Interviewer: An asparagine sits in the middle of this site, surrounded by binder side chains. It belongs to the target, an extradiol ring-cleavage dioxygenase LigAB LigA subunit domain-containing protein from Sphingomonadales.

The target sequence is: MTVAPYYIHRMIQAIHRDPEACAAFASDPAPYYARYGLDQRQIALLEDASVASMTELGVHPNLQMKYLRMRTPRPAAGESALPGPLDAYLDRLLEKRNG

The starting minibinder, 84 residues long, is: NSVFKYSKEEFVDVLENLLEVVREYGEEGARRFARKFLLAFEPYIKEDLLPYVEKILKAVPKSKKALEKTIEEVIEELKRLIAQ

Predicted starting complex, target first:
């Protein structure tokens, strides 16, 4: 059963707004997936976290970015390089839009 | 053509997300991220809001501080327009 992206969007927004939820999600995401009624397919696609997977779920790009940031370690103090996952995500999005 | 476009309020959220990342990274990373981010998100931005995107893009080659201030100014202006 495919759940509309509304619940996925609500989950991402709720976690992003709350630093304690961000930390809890980073430590153990399963309770959040269950709370918002995500099925195994949706969880697998989110855990894959590719542009293709999240787009298949109907997740909007800004929320895809928020999800990736919730899953990506913060850069060390003074680090100037983009984290590889975020850089790759933006490159894939540019390829999709620019052809 | 029914192409998804962000509302003005959603565009503010997009720019706030951008600002958070810019503030976290050093000079080179912040400017590279901002350029890629804005170009990647441009197709989702309504035409009447594209001048704001262009304004921020023009700040990218100047400095991280100029970039941050420009993003903050655009967000503040958009919030004023939304409140009207």
């Amino acid at each position: 059963m495919t759940v509309a992206p509304y619940y996925i969007h609500r989950m991402i927004q709720a976690i992003h707004r709350d630093p304690e939820a961000c930390a809890a999600f980073a430590s153990d995401p399963a309770p959040y997936y269950a709370r918002y009624g995500l099925d195994q397919r949706q969880i697998a696609l989110l855990e894959d976290a590719s542009v293709a997977s999240m787009t298949e779920l109907g997740v909007h790009p800004n929320l895809q970015m928020k999800y990736l940031r919730m899953r990506t370690p913060r850069p060390a103090a003074g680090e100037s390089a983009l984290p590889g996952p975020l850089d790759a995500y933006l490159d894939r999005l540019l390829e999709k839009r620019n052809g | 053509n029914s192409v998804f476009k962000y509302s003005k309020e959603e565009f503010v959220d997009v720019l706030e997300n951008l600002l958070e990342v810019v503030r976290e990274y050093g000079e080179e990373g912040a400017r590279r991220f901002a350029r890629k981010f804005l170009l990647a998100f441009e197709p989702y931005i309504k035409e009447d809001l594209l001048p704001y995107v262009e304004k921020i893009l023009k700040a990218v080659p100047k400095s991280k501080k100029a970039l941050e201030k420009t993003i903050e100014e655009v967000i503040e202006e958009l919030k004023r327009l939304i409140a009207q």

How do they meet?

Designer: Every structure and outcome here is a prediction, with no affinity measurement behind it. The asparagine is target N62. The binder's first helix runs past it and presents acidic side chains to target K66, R69 and R74. Its second helix covers a nonpolar surface that includes target P61, M65, L90 and L93. Each step makes replacements in the parent, the best binder so far.

Interviewer: What happens with Y6→F and D13→L?

Designer: Predicted affinity falls. In the parent, loop residue Y6 hydrogen-bonds to the backbone of target N62, while D13 on the first helix bonds to target N62 and pairs with target K66. Both replacements remove polar groups, but the variant cannot be placed reliably, so its contacts are unknown.

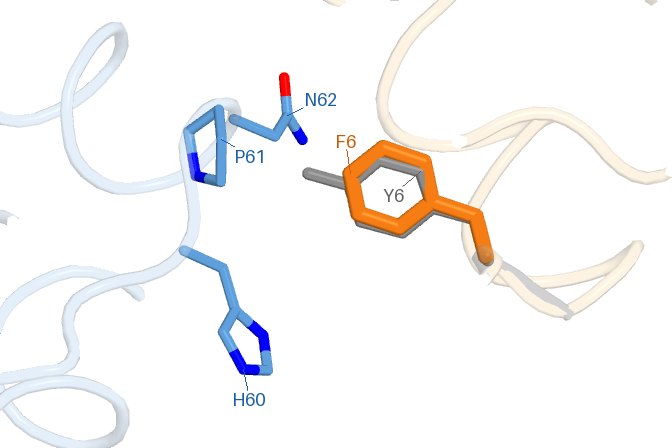
Y6→F is overlaid on the parent's pose, with the old side chain gray, the new one orange, and target H60, P61 and N62 blue. In every panel, a dashed line is a polar contact in that particular model; the text follows the consensus of the predictions, so the two can differ.

Interviewer: And V14→W with F41→E?

Designer: Predicted affinity decreases sharply. Binder V14 rests against target N62, and F41, on the second helix, covers target P61, N62 and L93. No dependable arrangement emerges for the variant. Crowding by tryptophan or burial of glutamate's charge could be responsible.

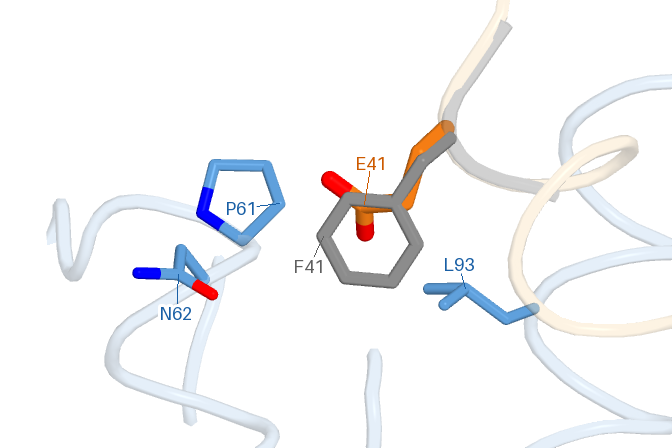
F41→E is shown with target P61, N62 and L93.

Interviewer: What about F4→E and E24→L?

Designer: Predicted affinity holds about level, and the parent stays. Binder position 4 lets go of target H60. Position 24 trades salt bridges with target R69 and R74 for nonpolar contact with target P75, suggesting those bridges are replaceable.

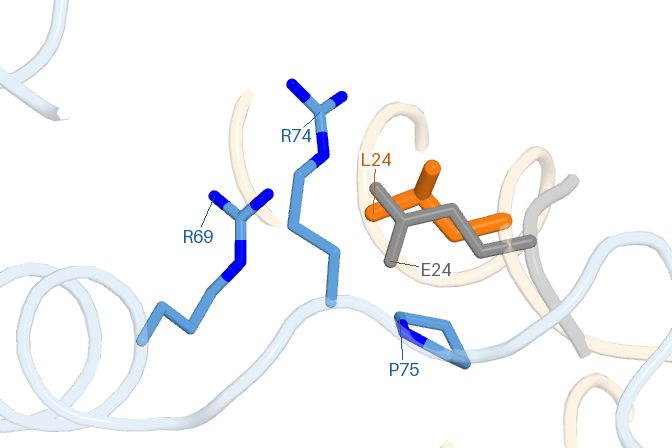
E24→L appears beside target R69, R74 and P75.

Interviewer: How do D13→N and F33→M fare?

Designer: There is a decrease in predicted affinity. Asparagine lacks the charge that binder D13 offers target K66, and methionine replaces a rigid ring lying against target M65, L82 and L90. Either could matter, and the variant's placement is too uncertain to say more.

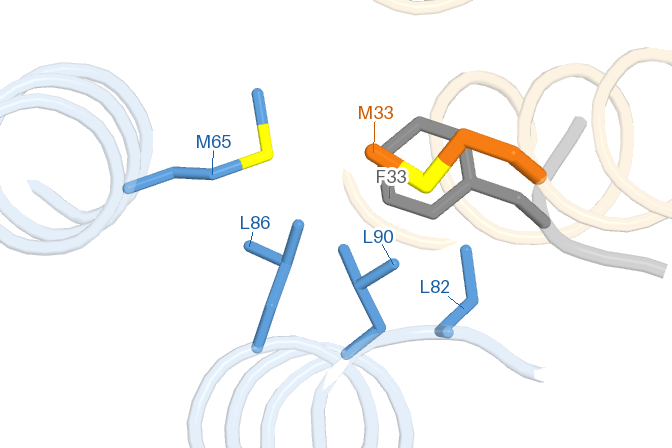
F33→M is drawn among target M65, L82, L86 and L90.

Interviewer: What comes of S7→N with F41→L?

Designer: Predicted affinity rises greatly, and this becomes the parent. Binder position 7 has no lasting contact before or after. L41 keeps target P61 but gives up target N62 and L93. Elsewhere, binder Y6 gains a hydrogen bond and close contact with target H60, binder Y25 reaches target L86, and binder N17 loses its bond to target R69. The smaller leucine may let the interface settle better, though this step cannot separate the replacements.

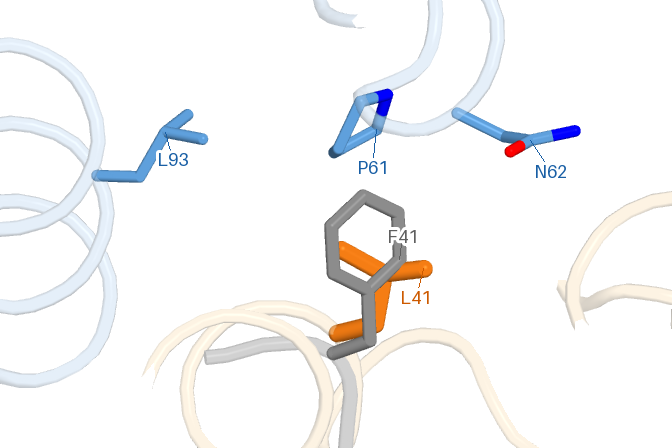
F41→L is shown against target P61, N62 and L93.

Interviewer: And N1→S with S2→P?

Designer: Predicted affinity increases, so both are carried forward. These positions in the binder's opening loop make no persistent contact with the target in either version. Proline restricts backbone motion, but the contacts don't explain the gain.

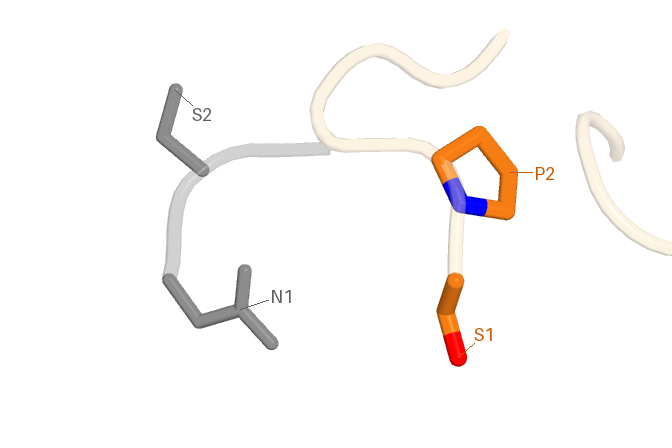
S2→P and N1→S are shown with the old binder overlaid on the new pose.

Interviewer: What do D13→H and L39→D do?

Designer: They bring a steep fall in predicted affinity. In this parent, D13 bonds to target Q13 and N62 and pairs with target K66, while the backbone of binder L39 bonds to target R97. The variant has no trustworthy placement, as in the other steps that remove D13. That implicates the aspartate, although it never changes alone.

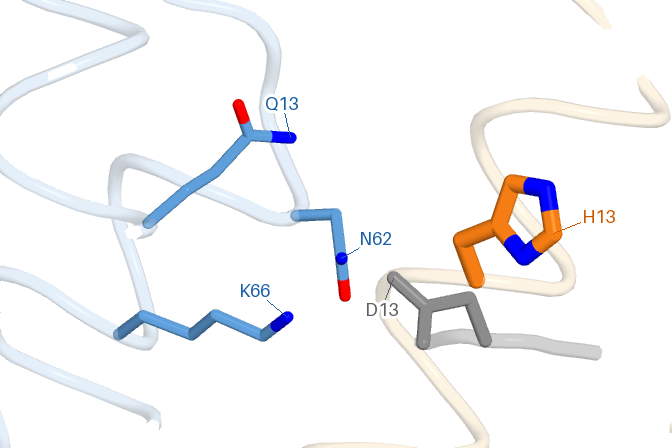
D13→H appears with target Q13, N62 and K66.

Interviewer: How about V14→A and E24→V?

Designer: Predicted affinity falls a long way. Binder A14 still meets target N62, V24 exchanges the salt bridges for contact with target P75, and binder E20 loses a hydrogen bond to target H16. Since leucine is tolerated at binder position 24, lost charge alone is an unlikely cause. Alanine's smaller size or valine's weaker helix preference may contribute.

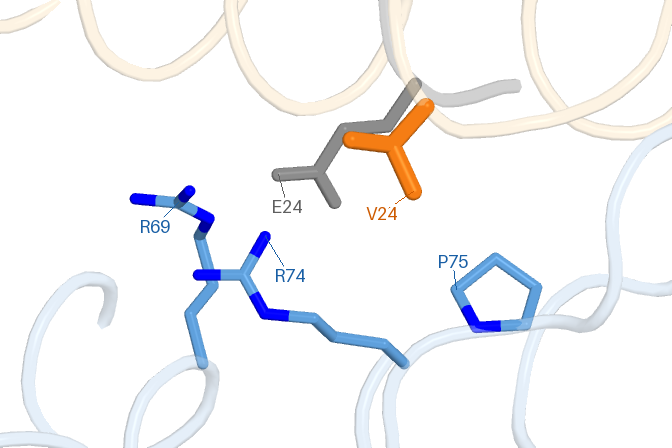
E24→V is drawn near target R69, R74 and P75.

Interviewer: What follows from F4→L with Y6→D?

Designer: Predicted affinity is essentially unchanged, and the parent is kept. Both binder positions disengage, F4 from target H60 and Y6 from target H60 and N62. Binder Y44 now leans on that histidine, which may compensate.

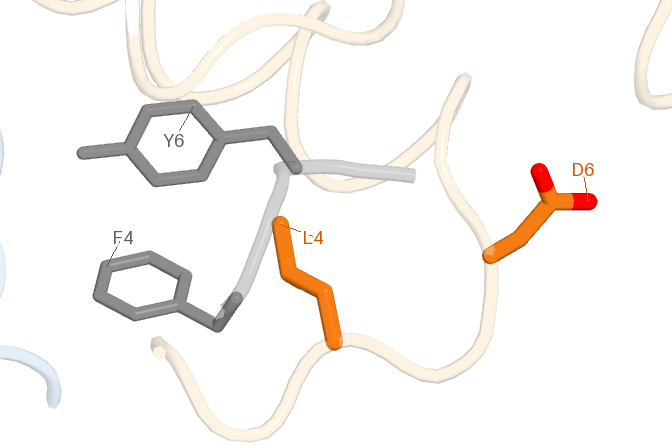
Y6→D and F4→L are shown with the old binder superimposed on the new pose.

Interviewer: And L49→F with V74→A?

Designer: A rise in predicted affinity makes this the new parent. The positions lie in the binder's third and fourth helices, and neither consistently touches the target, before or after. An effect on the binder's own fold is conceivable, but the interface offers no explanation.

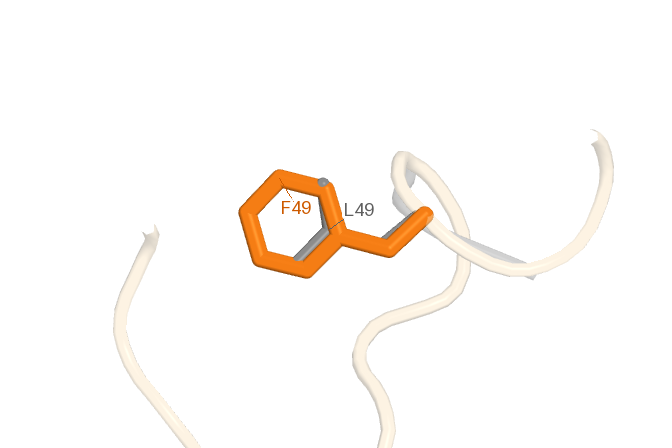
L49→F is seen in close-up, with no target residue near enough to draw.

Interviewer: What happens with E20→L and L41→I?

Designer: Predicted affinity decreases. Binder E20 hydrogen-bonds to target H16 and pairs with target R69, whereas leucine only grazes them. Binder L41 touches target P61 and N62 in this parent, and isoleucine retains just the proline. The cost could come from lost polar bonds, altered branching or both.

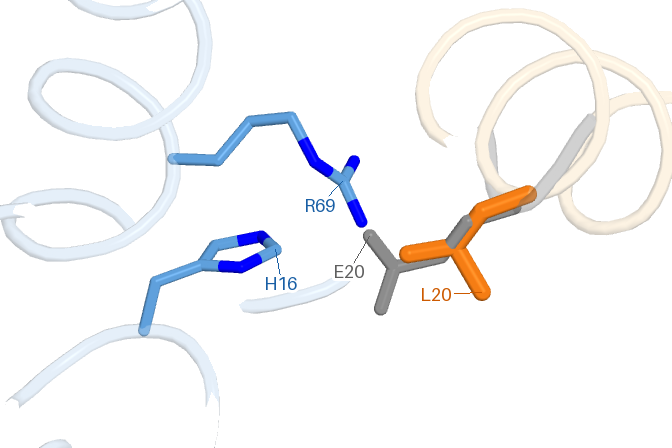
E20→L is shown beside target H16 and R69.

Interviewer: How do G26→P and L41→H fare?

Designer: Predicted affinity falls heavily. Binder G26, in the loop between the interface helices, makes a backbone hydrogen bond with target E79. Proline, which has no amide hydrogen, merely rests against target E79 and S80. Binder H41 leaves target P61 and bonds to the backbone of target N62, while binder Y6 loses target H60. The new bond seems insufficient to offset the losses.

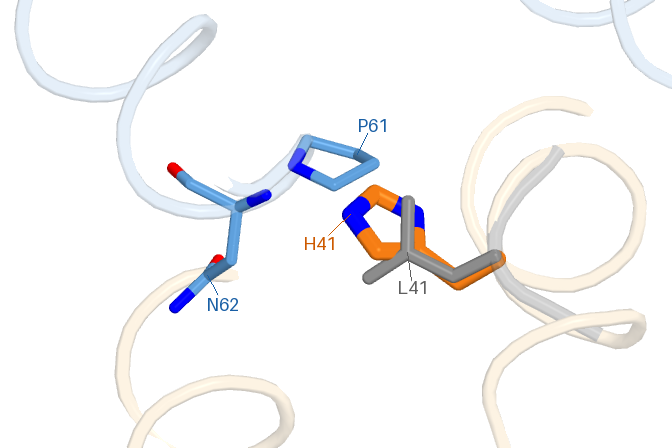
L41→H appears with target P61 and N62.

Interviewer: What about E24→D with R32→Q?

Designer: Predicted affinity hardly moves, so neither is adopted. The shorter binder D24 keeps its bridge to target R69 but not R74. Binder Q32 gives up arginine's bridge to target D87, stays against target L82 and bonds to its backbone. The backbone bonds from binder G26 and G29 to target E79 and S80 also disappear, so they may not be essential.

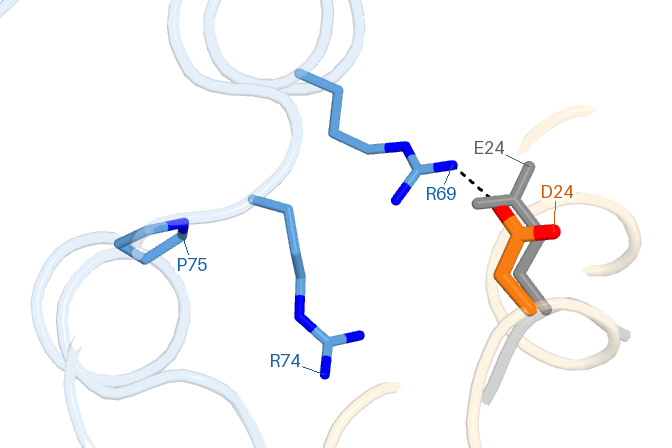
E24→D is drawn with target R69, R74 and P75.

Interviewer: And G26→K with L41→F?

Designer: The decrease in predicted affinity is large. Binder K26 preserves the backbone bond and lies along target G78, E79 and S80, while binder F41 adds target L90 and L93. Yet binder Y6 loses its bond to target H60, and binder Y25 and R32 no longer nestle against target L86 and L82, respectively. Extra bulk at either position may disturb the wider fit.

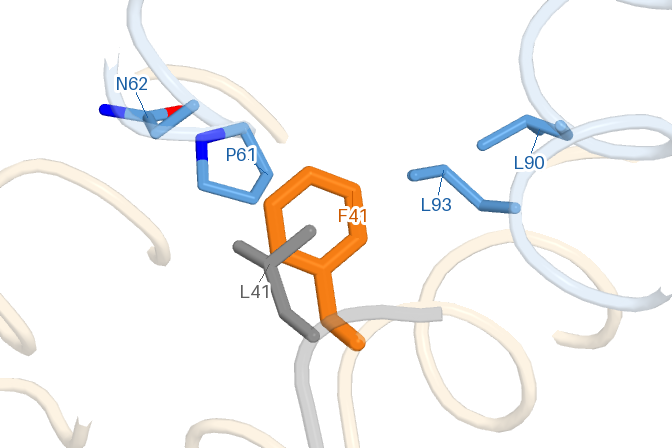
L41→F is shown among target P61, N62, L90 and L93.

Interviewer: What comes of F37→Q with L41→F?

Designer: Again predicted affinity falls sharply. Binder F37 spans target N62, M65 and L90, but glutamine only brushes that leucine. Binder F41 picks up target M65 and binder E24 meets target P75, while binder Y6 loses target H60 and binder N17 its bond to target N62. A polar amide probably covers this greasy patch poorly, though the larger residue at 41 may share the blame.

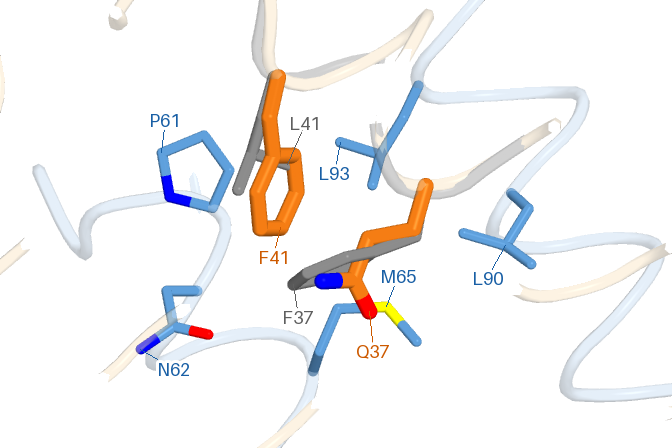
L41→F and F37→Q appear with target P61, N62, M65, L90 and L93.

Interviewer: How about F37→W and A40→D?

Designer: Predicted affinity decreases greatly. Both binder positions keep their neighbours, which puts D40's charge against target L93 and L94, a likely penalty. Tryptophan's size may also count. Binder N17 regains its bond to target R69, but binder Y6 loses its bond to target H60, binder L41 slips off target N62, and the bridge from binder E42 to target R97 breaks.

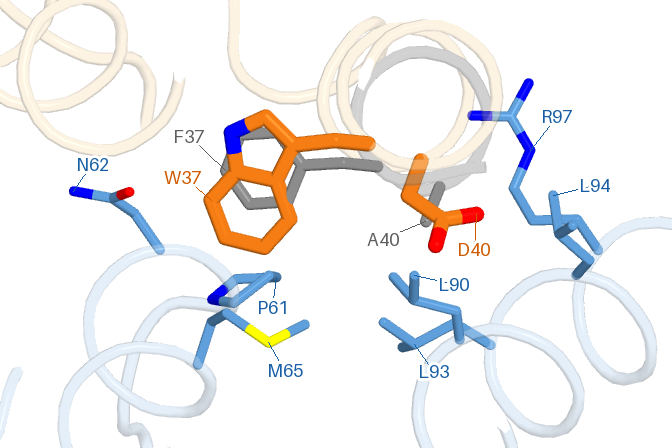
F37→W and A40→D are drawn with target P61, N62, M65, L90, L93, L94 and R97.

Interviewer: What do N17→R and E24→D do?

Designer: They produce a large fall in predicted affinity. Binder N17 bonds to target N62 and touches target K66, whereas arginine lies against target M65 and R69. Binder D24 keeps the salt bridges and meets target P75, but binder Y6 loses its bonds to target H60 and N62. With E24→D tolerated earlier, suspicion rests on the long, positive arginine beside an already positive surface.

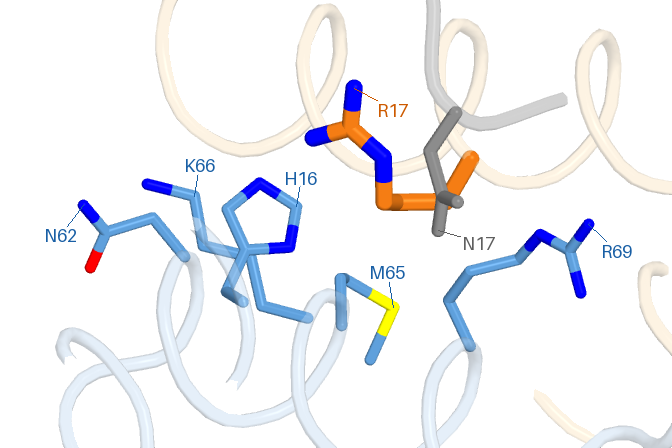
N17→R is shown amid target H16, N62, M65, K66 and R69.

Interviewer: And V14→Y with R32→K?

Designer: Predicted affinity stays about the same, leaving the parent in place. Binder Y14 still meets target N62, so a large side chain can apparently fit here. Binder K32 keeps the positive charge, the bridge to target D87 and the contact with target L82.

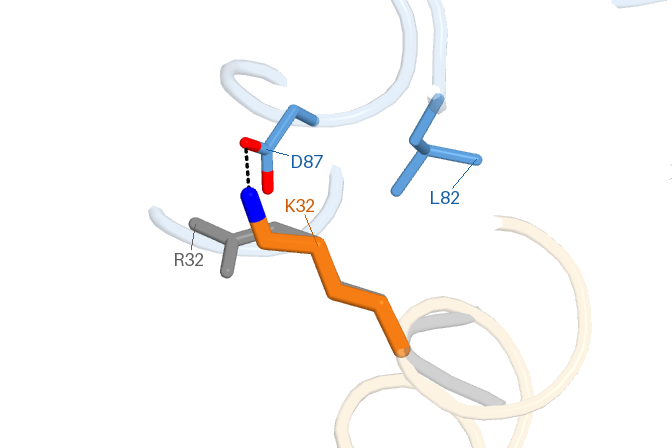
R32→K appears beside target L82 and D87.

Interviewer: Which design is best overall?

Designer: It carries N1→S, S2→P, S7→N, F41→L, L49→F and V74→A. Its predicted affinity is far above the start's, and its interface is modelled with confidence.

Its sequence is: SPVFKYNKEEFVDVLENLLEVVREYGEEGARRFARKFLLALEPYIKEDFLPYVEKILKAVPKSKKALEKTIEEAIEELKRLIAQ

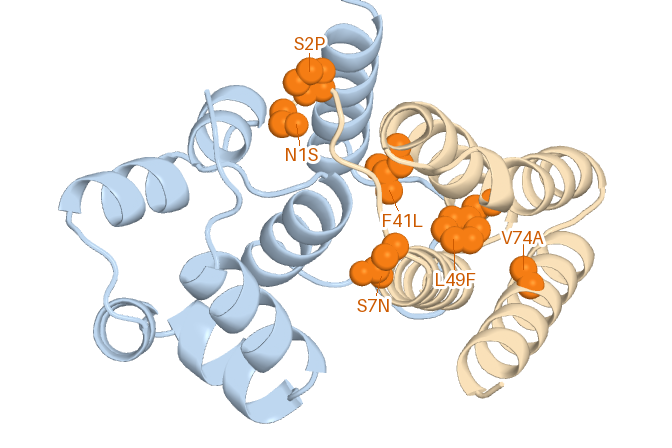
The whole final complex shows the target in pale blue, the binder in pale orange, and side chains that differ from the start as orange spheres.

Interviewer: So what does this target want from a binder?

Designer: Along the binder's first helix, the predictions favor polar partners: aspartate at 13 for target Q13, N62 and K66, asparagine at 17 for target N62, and glutamate at 20 for target H16 and R69. Along the second, they favor nonpolar cover: phenylalanines at 33 and 37 over target M65 and L90, alanine at 40 against target L93 and L94, and leucine at 41 beside target P61. Glycine at 26 is retained in the connecting loop. Binder positions 4, 6, 14, 24 and 32 accept some replacements.

The predictions argue against removing the binder's acids at 13 and 20, putting arginine at 17, placing polar or charged groups at 37, 40 or 41, or enlarging 41 just to touch more of the target. Because replacements come in pairs, each of these preferences is an inference. Positions away from the interface deserve attention too, since predicted affinity can rise without any new contact.